The target is a CENP-V/GFA domain-containing protein.

Target sequence: MTVMLTGQCQCGAIRYTVQGDPAYSALCHCGDCRASAGAPMVGWALFPEDKLIISGEPVSYRSSENAIRQFCGTCGTGLFYRNPVVFPGGIDLQTATLDDQDAIPPQAHIQWAEAAPWVKAIQDLPRFDRYPEAP

Starting minibinder: QRRLSEEELEARRRTALEVFARIREGGRAGESLDAIQRRLQDEYAARGDARAFWMLARVYVFLRNEGGRLDSSLDANRDEFLRRLRAQ

Predicted starting complex, target first:
């Protein structure tokens, strides 16, 4: 039985469906991913392109010779990454854009050497269930 | 993309050949490509084999893009994959 998952950008202009299990799911810590998303790490799940159907028109940015990042031009949400040299026929989706955020948990950290030192101790930070000042 | 050392290229080549052999074995046993990928992914993760884990992901999406067949075309697909791997 094939599992079908859905996701979208923040504003809903870009939506996707994806079928089956990912080839991997990982948290990437590289500087390019951090700069692209404005975040300390990015969750990626790699799928064959034929398993992903995209509705809407994401904007493409060629971030290096072989890397293409796609995002919503209206709300800025990062969505996809392609690298036809490294992953021919593959497409990464940002797992934080899945409608079910538990659907594809990460299996590993990648580019761990580039993680900010404070990220490596993030479990030691105090945790507040809501804003620290709010009921 | 940076050029890989000959040692790194050879290690990647050996890992790719192993992955293709495991996929061929599964195909001969009647498993689908998707079933083989799930089983091998779990196996490589459990033994901490990062190189094989990553190589499996690359080989899997490549084969799916070529139609997912595990028949006589598998050797030609393996050779093409290895050619592209060398070129990186």
């Amino acid at each position: 039985m094939t599992v079908m998952l859905t996701g979208q950008c923040q504003c809903g202009a870009i939506r996707y469906t994806v079928q089956g299990d990912p080839a991997y799911s990982a948290l990437c810590h590289c500087g390019d991913c951090r700069a692209s998303a404005g975040a300390p790490m990015v969750g990626w799940a790699l799928f064959p392109e034929d398993k992903l159907i995209i509705s809407g028109e994401p904007v493409s940015y060629r971030s290096s010779e072989n890397a293409i990042r796609q995002f919503c031009g209206t709300c800025g949400t990062g969505l996809f990454y392609r690298n036809p040299v490294v992953f021919p026929g593959g497409i990464d989706l940002q797992t934080a854009t899945l409608d079910d955020q538990d659907a594809i948990p990460p299996q590993a950290h990648i580019q761990w050497a580039e993680a900010a030192p404070w990220v490596k101790a993030i479990q030691d930070l105090p945790r507040f269930d809501r804003y620290p000042e709010a009921p | 993309q940076r050029r890989l050392s000959e040692e790194e290229l050879e290690a990647r080549r050996r890992t790719a050949l192993e992955v293709f052999a495991r996929i061929r074995e599964g195909g001969r046993a009647g498993e689908s490509l998707d079933a083989i990928q799930r089983r091998l992914q779990d196996e490589y993760a459990a033994r901490g084999d990062a190189r094989a884990f990553w190589m499996l992901a690359r080989v899997y999406v490549f084969l799916r893009n070529e139609g997912g067949r595990l028949d006589s075309s598998l050797d030609a697909n393996r050779d093409e994959f290895l050619r592209r791997l060398r070129a990186q």

All structures and binding effects here come from computed models of the complex, not from measurements.

## Variant 1: D34→W

What happens when binder D34, in helix 2, becomes tryptophan?

Prediction: D34→W is expected to be harmful. D34 forms a salt bridge with target K51, which a bulky, neutral ring cannot reproduce. The variant cannot be placed reliably on the target, so its contacts are unknown.

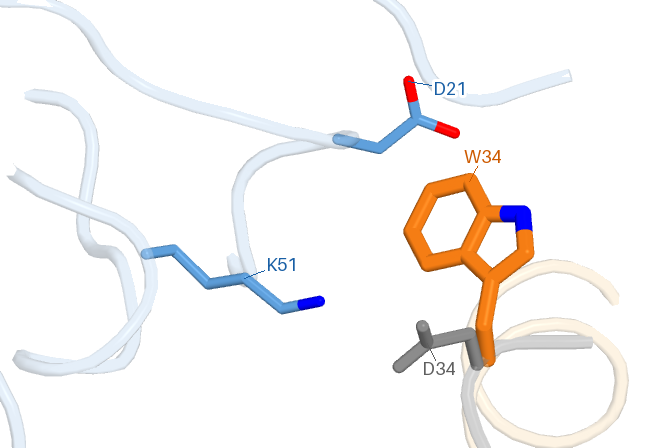
D34→W laid onto the starting pose near target D21 and K51, with the old side chain gray, the new one orange and target residues blue. These views use one predicted model apiece and draw its polar contacts as dashes; the text counts only contacts that most of the models share.

## Variant 2: W54→F

How does the starting design respond to a smaller ring in helix 3?

Prediction: With W54→F, predicted affinity rises, and this variant becomes the current lead. Both rings rest against target Y24 and I110, but binder A57 now reaches Y24 too. Phenylalanine may let the helix settle closer.

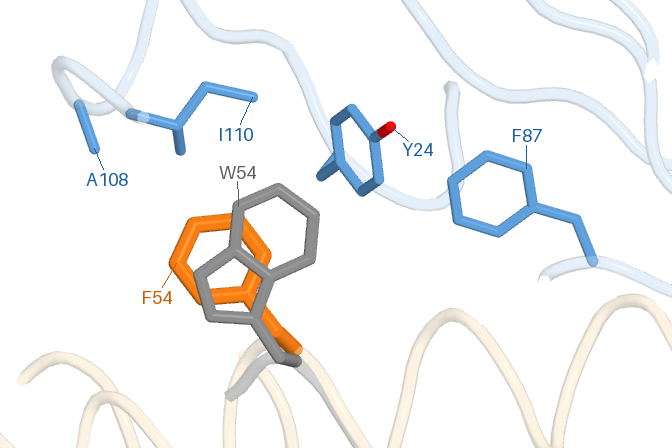
W54→F among target Y24, F87, A108 and I110.

## Variant 3: F54→N and R58→G

What if helix 3 takes an asparagine and a glycine?

Prediction: Together, F54→N and R58→G are predicted to be very harmful. No dependable binding arrangement emerges. Asparagine probably cannot replace the ring against target Y24 and I110, while glycine removes the side chain that lies on target V86 and F87 and hydrogen-bonds to the V86 backbone.

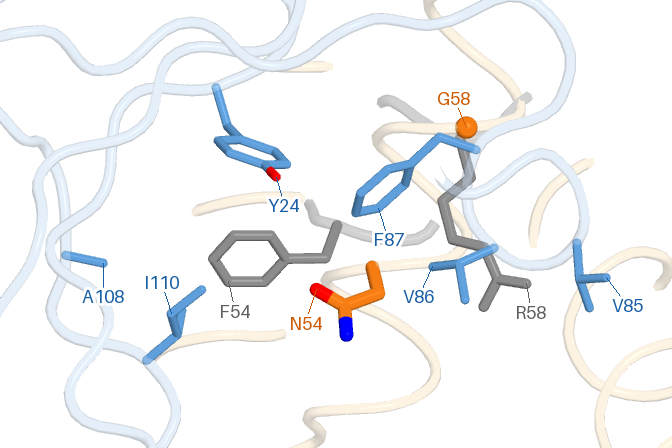
F54→N and R58→G near target Y24, V86, F87 and I110.

## Variant 4: D34→N and R84→M

What comes of neutralizing charges in helices 2 and 4?

Prediction: Modelled affinity falls with D34→N and R84→M. The salt bridge to target K51 disappears, while binder position 84 only grazes the target with either residue. Binder V61 also loses target P48 and G90, and binder F62 loses target P88. Either replacement could be responsible.

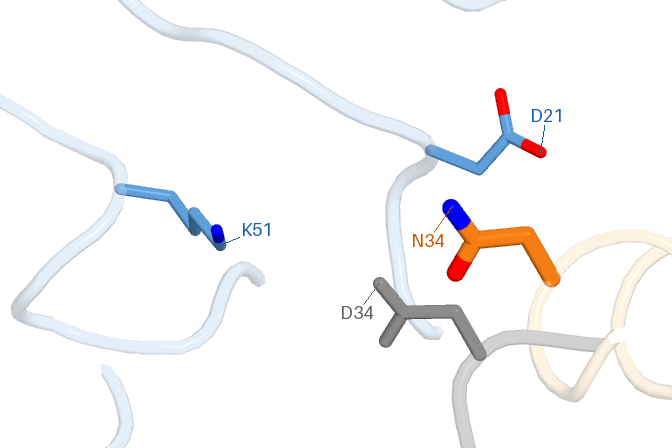
D34→N beside target D21 and K51.

## Variant 5: Q41→M

How does methionine compare with glutamine in helix 2?

Prediction: Q41→M is predicted to be harmful. Glutamine hydrogen-bonds to the backbone of target A23. Methionine is similar in length but lacks the amide, and merely brushes target A23, Y24 and Q107. Contacts from binder V61 to target P48 and from binder F62 to target P88 also go.

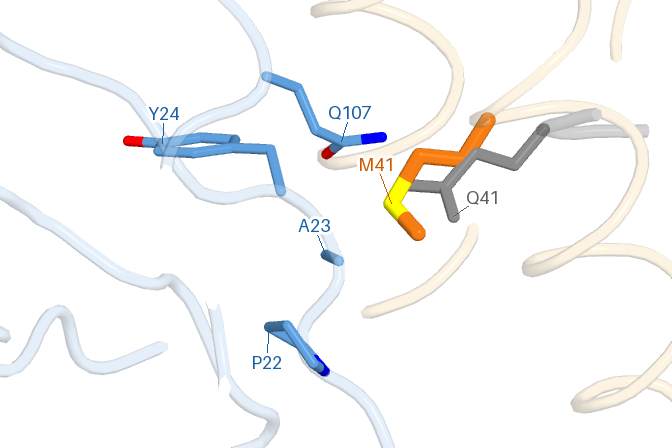
Q41→M near target A23, Y24 and Q107.

## Variant 6: Q41→F

What does an aromatic ring do at the same position?

Prediction: Computed affinity falls steeply with Q41→F. The modelled complex is too uncertain to read contacts from. Phenylalanine cannot supply the side-chain hydrogen bond to target A23, and its rigid ring may be harder to accommodate than methionine.

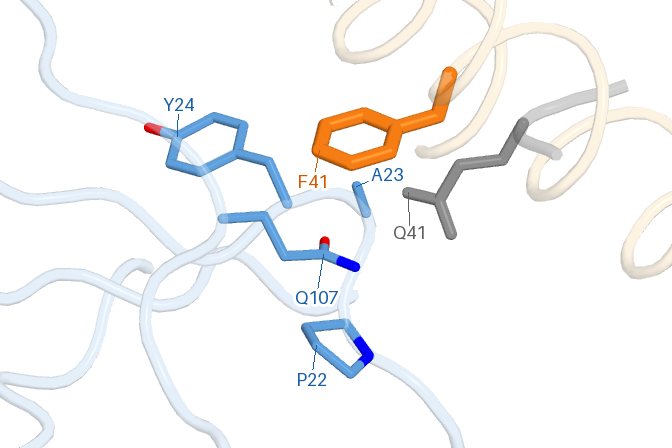
Q41→F near target P22, A23, Y24 and Q107.

## Variant 7: Q37→F and V61→M

What follows from larger nonpolar side chains in helices 2 and 3?

Prediction: Q37→F with V61→M is predicted to be harmless, and the current lead stays. Binder F37 rests on target A23, while binder M61 keeps target L46 and P48 and exchanges G90 for F87. Losses elsewhere may offset any benefit, including the salt bridge to target K51 and the hydrogen bond to target V86.

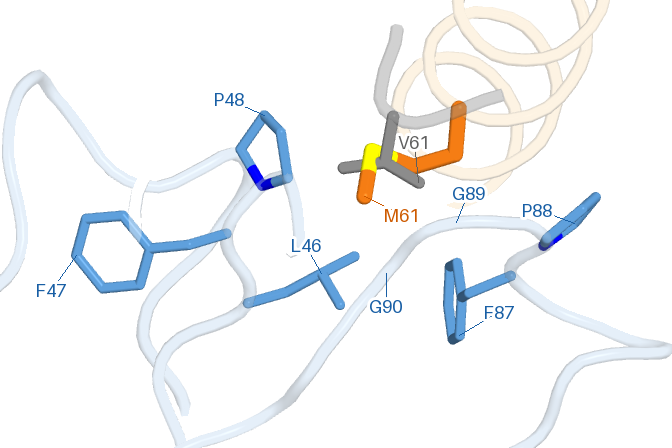
V61→M among target L46, P48, F87 and G90.

## Variant 8: Q37→M and V61→T

How do methionine and threonine fare at those positions?

Prediction: With Q37→M and V61→T, predicted affinity falls. Binder M37 meets target A23, and binder T61 hydrogen-bonds to the backbone of target P88 but loses P48. A polar hydroxyl may suit this largely nonpolar pocket poorly, though the pair leaves the cause open.

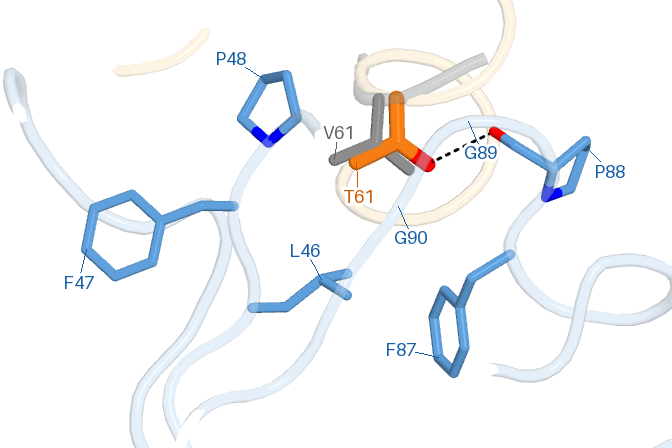
V61→T among target L46, P48, P88 and G90.

## Variant 9: Q41→R and A57→R

What if helices 2 and 3 each receive an arginine?

Prediction: Q41→R plus A57→R is expected to be severely harmful. The binder finds no convincing placement. In the current lead, its small A57 sits against target A23 and Y24, where a long, charged side chain plausibly has no room. The hydrogen bond from binder Q41 to target A23 may also be disturbed.

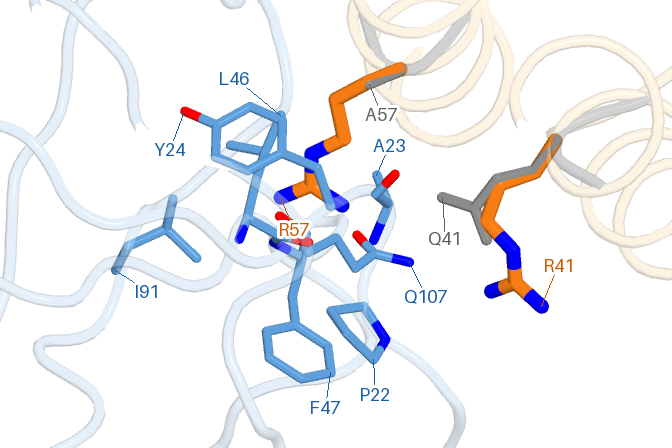
Q41→R and A57→R laid onto the current lead's pose near target A23, Y24 and L46.

## Variant 10: R38→A and V61→A

What is the effect of an alanine in each of these helices?

Prediction: Modelled affinity falls sharply with R38→A and V61→A. The variant's position on the target is unresolved. Alanine cannot form binder R38's salt bridge to target D21, and offers less surface than valine to target L46, P48 and G90. Both changes may matter.

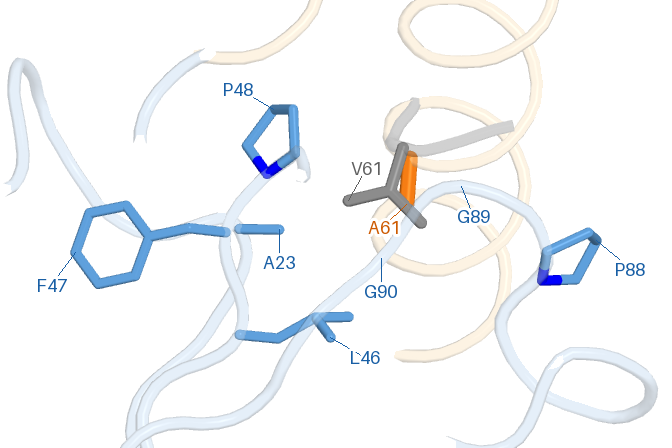
V61→A laid onto the current lead's pose near target L46, P48 and G90.

## Variant 11: R58→W

How does tryptophan serve in place of this helix 3 arginine?

Prediction: R58→W is predicted to be harmful. The ring still lies against target V86 and F87, but the hydrogen bond to the V86 backbone is gone. Binder V61 and F62 lose target G90 and P88, respectively, suggesting that the bulk disturbs the fit along this loop.

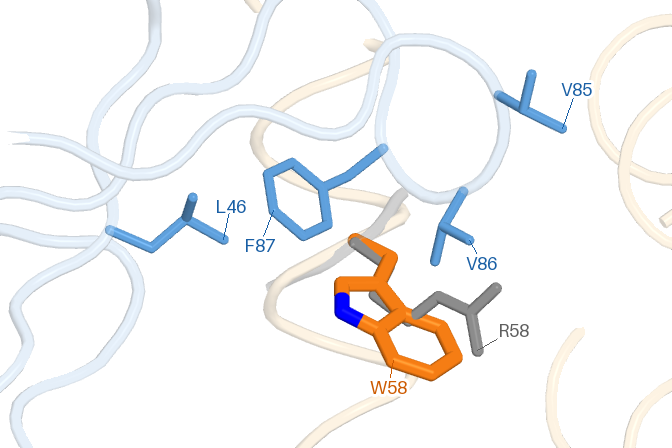
R58→W beside target V86 and F87.

## Variant 12: V61→F

What happens when binder position 61 carries a ring?

Prediction: With V61→F, predicted affinity rises greatly, making this the current lead. Phenylalanine keeps valine's contacts with target L46, P48 and G90 and adds A23, F47, F87 and G89. Filling this pocket apparently outweighs the loss of the salt bridge to target K51, binder Q41's hydrogen bond and binder F54's contact with target Y24.

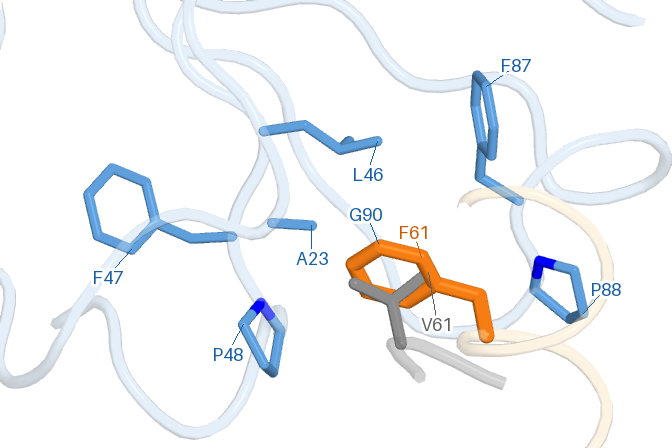
V61→F among target L46, F47, P48 and F87.

## Variant 13: Q41→R and A50→W

What do arginine in helix 2 and tryptophan in helix 3 do together?

Prediction: Q41→R with A50→W is predicted to be helpful, and both join the current lead. Binder R41 keeps contact with target A23, forms a salt bridge with D21 and hydrogen-bonds to the P22 backbone. Binder W50 reaches target Q107, where alanine had no stable contact. Binder F54 also gains target Y24 and A108, while binder Q37 lets go of target A23.

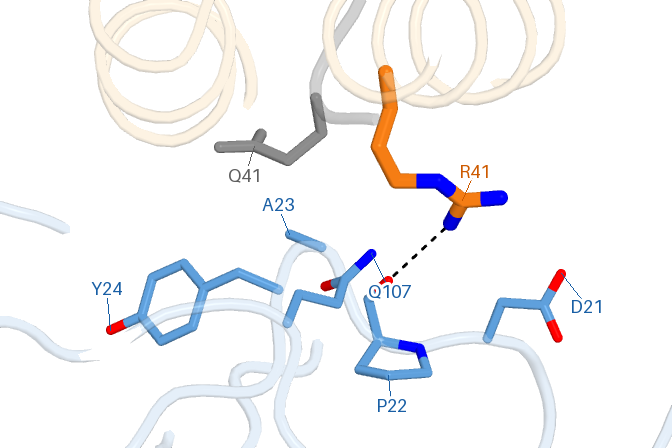
Q41→R beside target D21, P22 and A23.

## Variant 14: R58→K

Does it matter which positive residue occupies binder position 58?

Prediction: R58→K leaves predicted affinity about level, so arginine stays. Lysine's long hydrocarbon stem rests on target V86 and F87 much as arginine's does. Binder Q88 loses target V85, at little apparent cost.

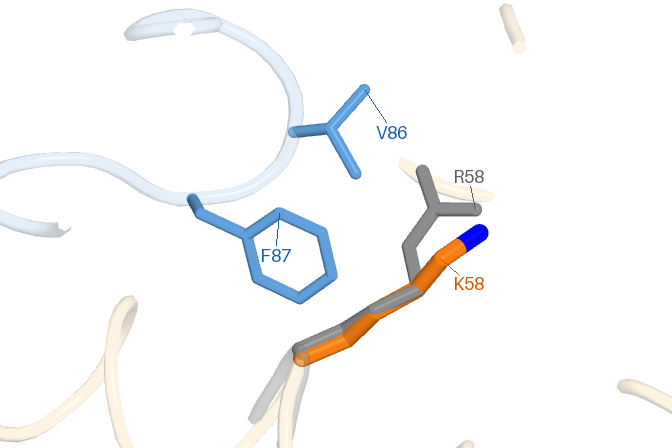
R58→K beside target V86 and F87.

## Variant 15: F53→Y and R58→I

How does helix 3 respond to a hydroxyl and a branched side chain?

Prediction: Computed affinity falls with F53→Y and R58→I. Binder Y53 retains target Y24 and Q107 and adds a hydrogen bond to the S25 backbone. The shorter binder I58 keeps target V86 but loses F87, which may outweigh the new bond, although neither replacement is tested alone.

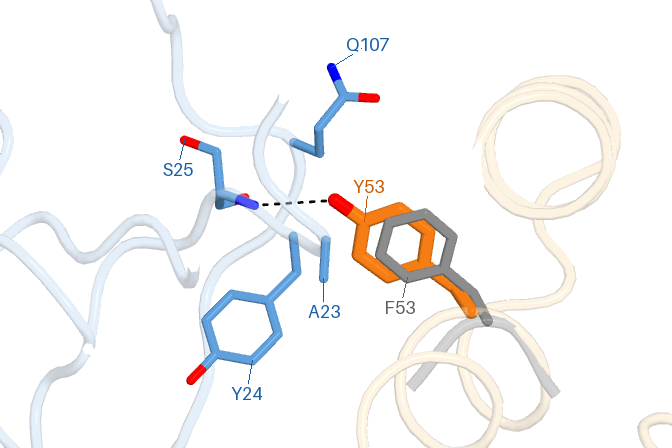
F53→Y near target Y24, S25 and Q107.

## Variant 16: F61→M and Q88→N

What if the binder has methionine at 61 and asparagine at its C terminus?

Prediction: F61→M with Q88→N is predicted to be harmless, but is not carried forward. Binder M61 holds target L46, F47, P48 and F87 while losing G89 and G90, and binder N88 still meets target V85. Binder Y60 and F62 gain target P48 and P88, respectively, perhaps compensating.

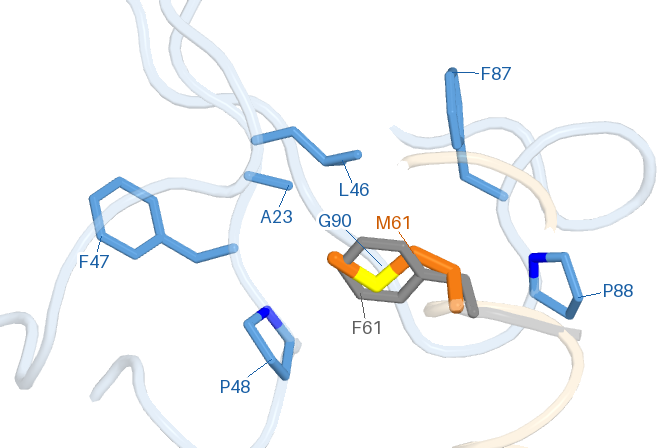
F61→M among target L46, F47, P48 and F87.

## Variant 17: F54→M and Y60→Q

What happens when flexible side chains replace these helix 3 rings?

Prediction: F54→M with Y60→Q is expected to be very harmful. Binder M54 keeps target Y24 but loses A108 and I110, and binder A57 also separates from Y24. Binder position 60 hardly meets the target before or after, so position 54 is the likelier cause, though unproven.

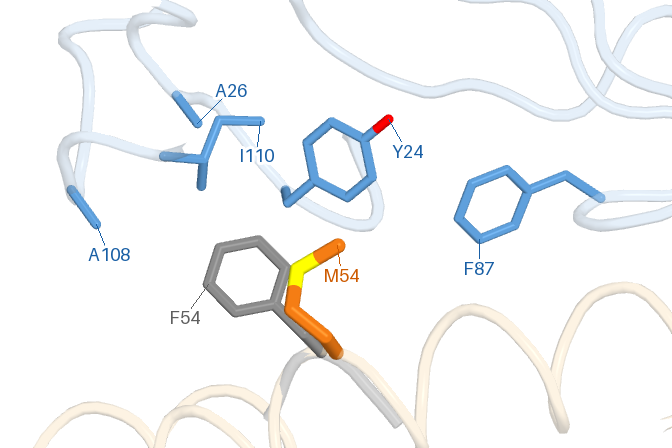
F54→M near target Y24, A108 and I110.

## Variant 18: F53→T and N65→S

How do small hydroxyl-bearing residues fare along helix 3?

Prediction: With F53→T and N65→S, predicted affinity falls. Threonine gives up the ring's contacts with target Y24 and Q107 and only skims A23, while binder F54 loses target A108. Serine retains target P88, which points tentatively to the missing ring as the cause.

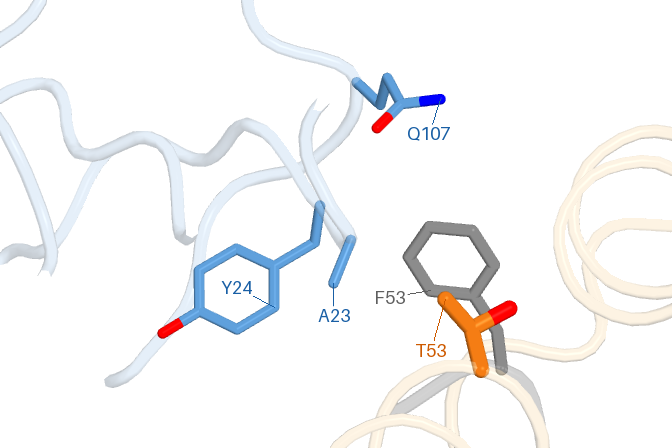
F53→T near target A23, Y24 and Q107.

## Variant 19: W50→K

What does lysine do at binder position 50?

Prediction: Modelled affinity falls a long way with W50→K. Tryptophan lies against target Q107, whereas lysine finds no lasting partner, and binder F54 loses target A108. Renewed contacts from binder Q37 and R38 do not compensate. The broad ring may steady this end of helix 3.

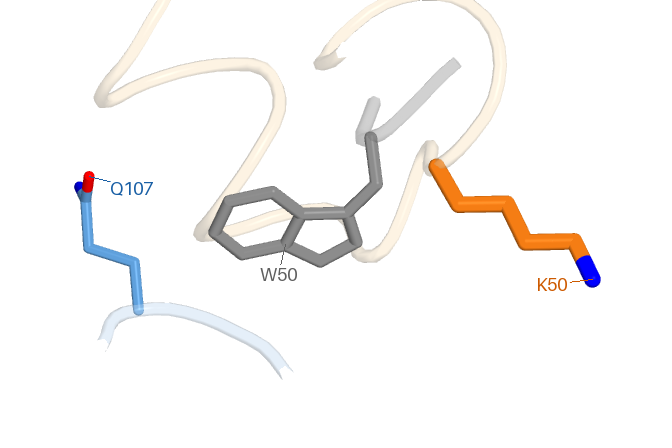
W50→K beside target Q107.

## The overall best design

The best design is variant 13, which carries Q41→R, A50→W, W54→F and V61→F. Its interface is modelled with confidence, and its predicted affinity is far above that of the start.

Final sequence: QRRLSEEELEARRRTALEVFARIREGGRAGESLDAIQRRLRDEYAARGDWRAFFMLARVYFFLRNEGGRLDSSLDANRDEFLRRLRAQ

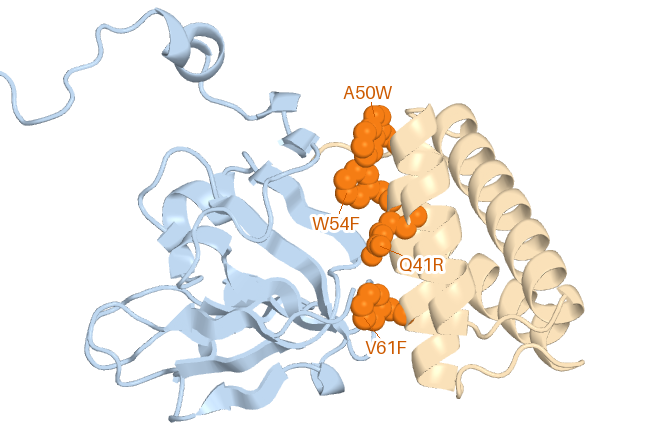
The final complex, with the target pale blue, the binder pale orange and side chains that differ from the start as orange spheres.

## What this target wants

The predictions favor an aromatic face on binder helix 3: tryptophan at 50 against target Q107, phenylalanine at 53 against target Y24 and Q107, and phenylalanine at 54 across target Y24, A108 and I110. Binder position 61 suits a large nonpolar residue that fills the pocket around target L46, F47, P48 and F87. Phenylalanine has the clearest support there. Methionine, tried only in pairs, matches valine in one setting and phenylalanine in another.

Around this face, the models favor alanine at binder position 57 and a long, positive arginine or lysine at 58. With W50 present, arginine at 41 supplies polar contacts to target D21 and P22. Binder R64 keeps a salt bridge to target D50, though it is never varied.

The predictions argue against tryptophan at binder positions 34 or 58, nonpolar residues at 41 and lysine at 50. Paired replacements also caution, less directly, against bulk at 57, shortening 58, removing the rings at 53 or 54, and small or polar residues at 61.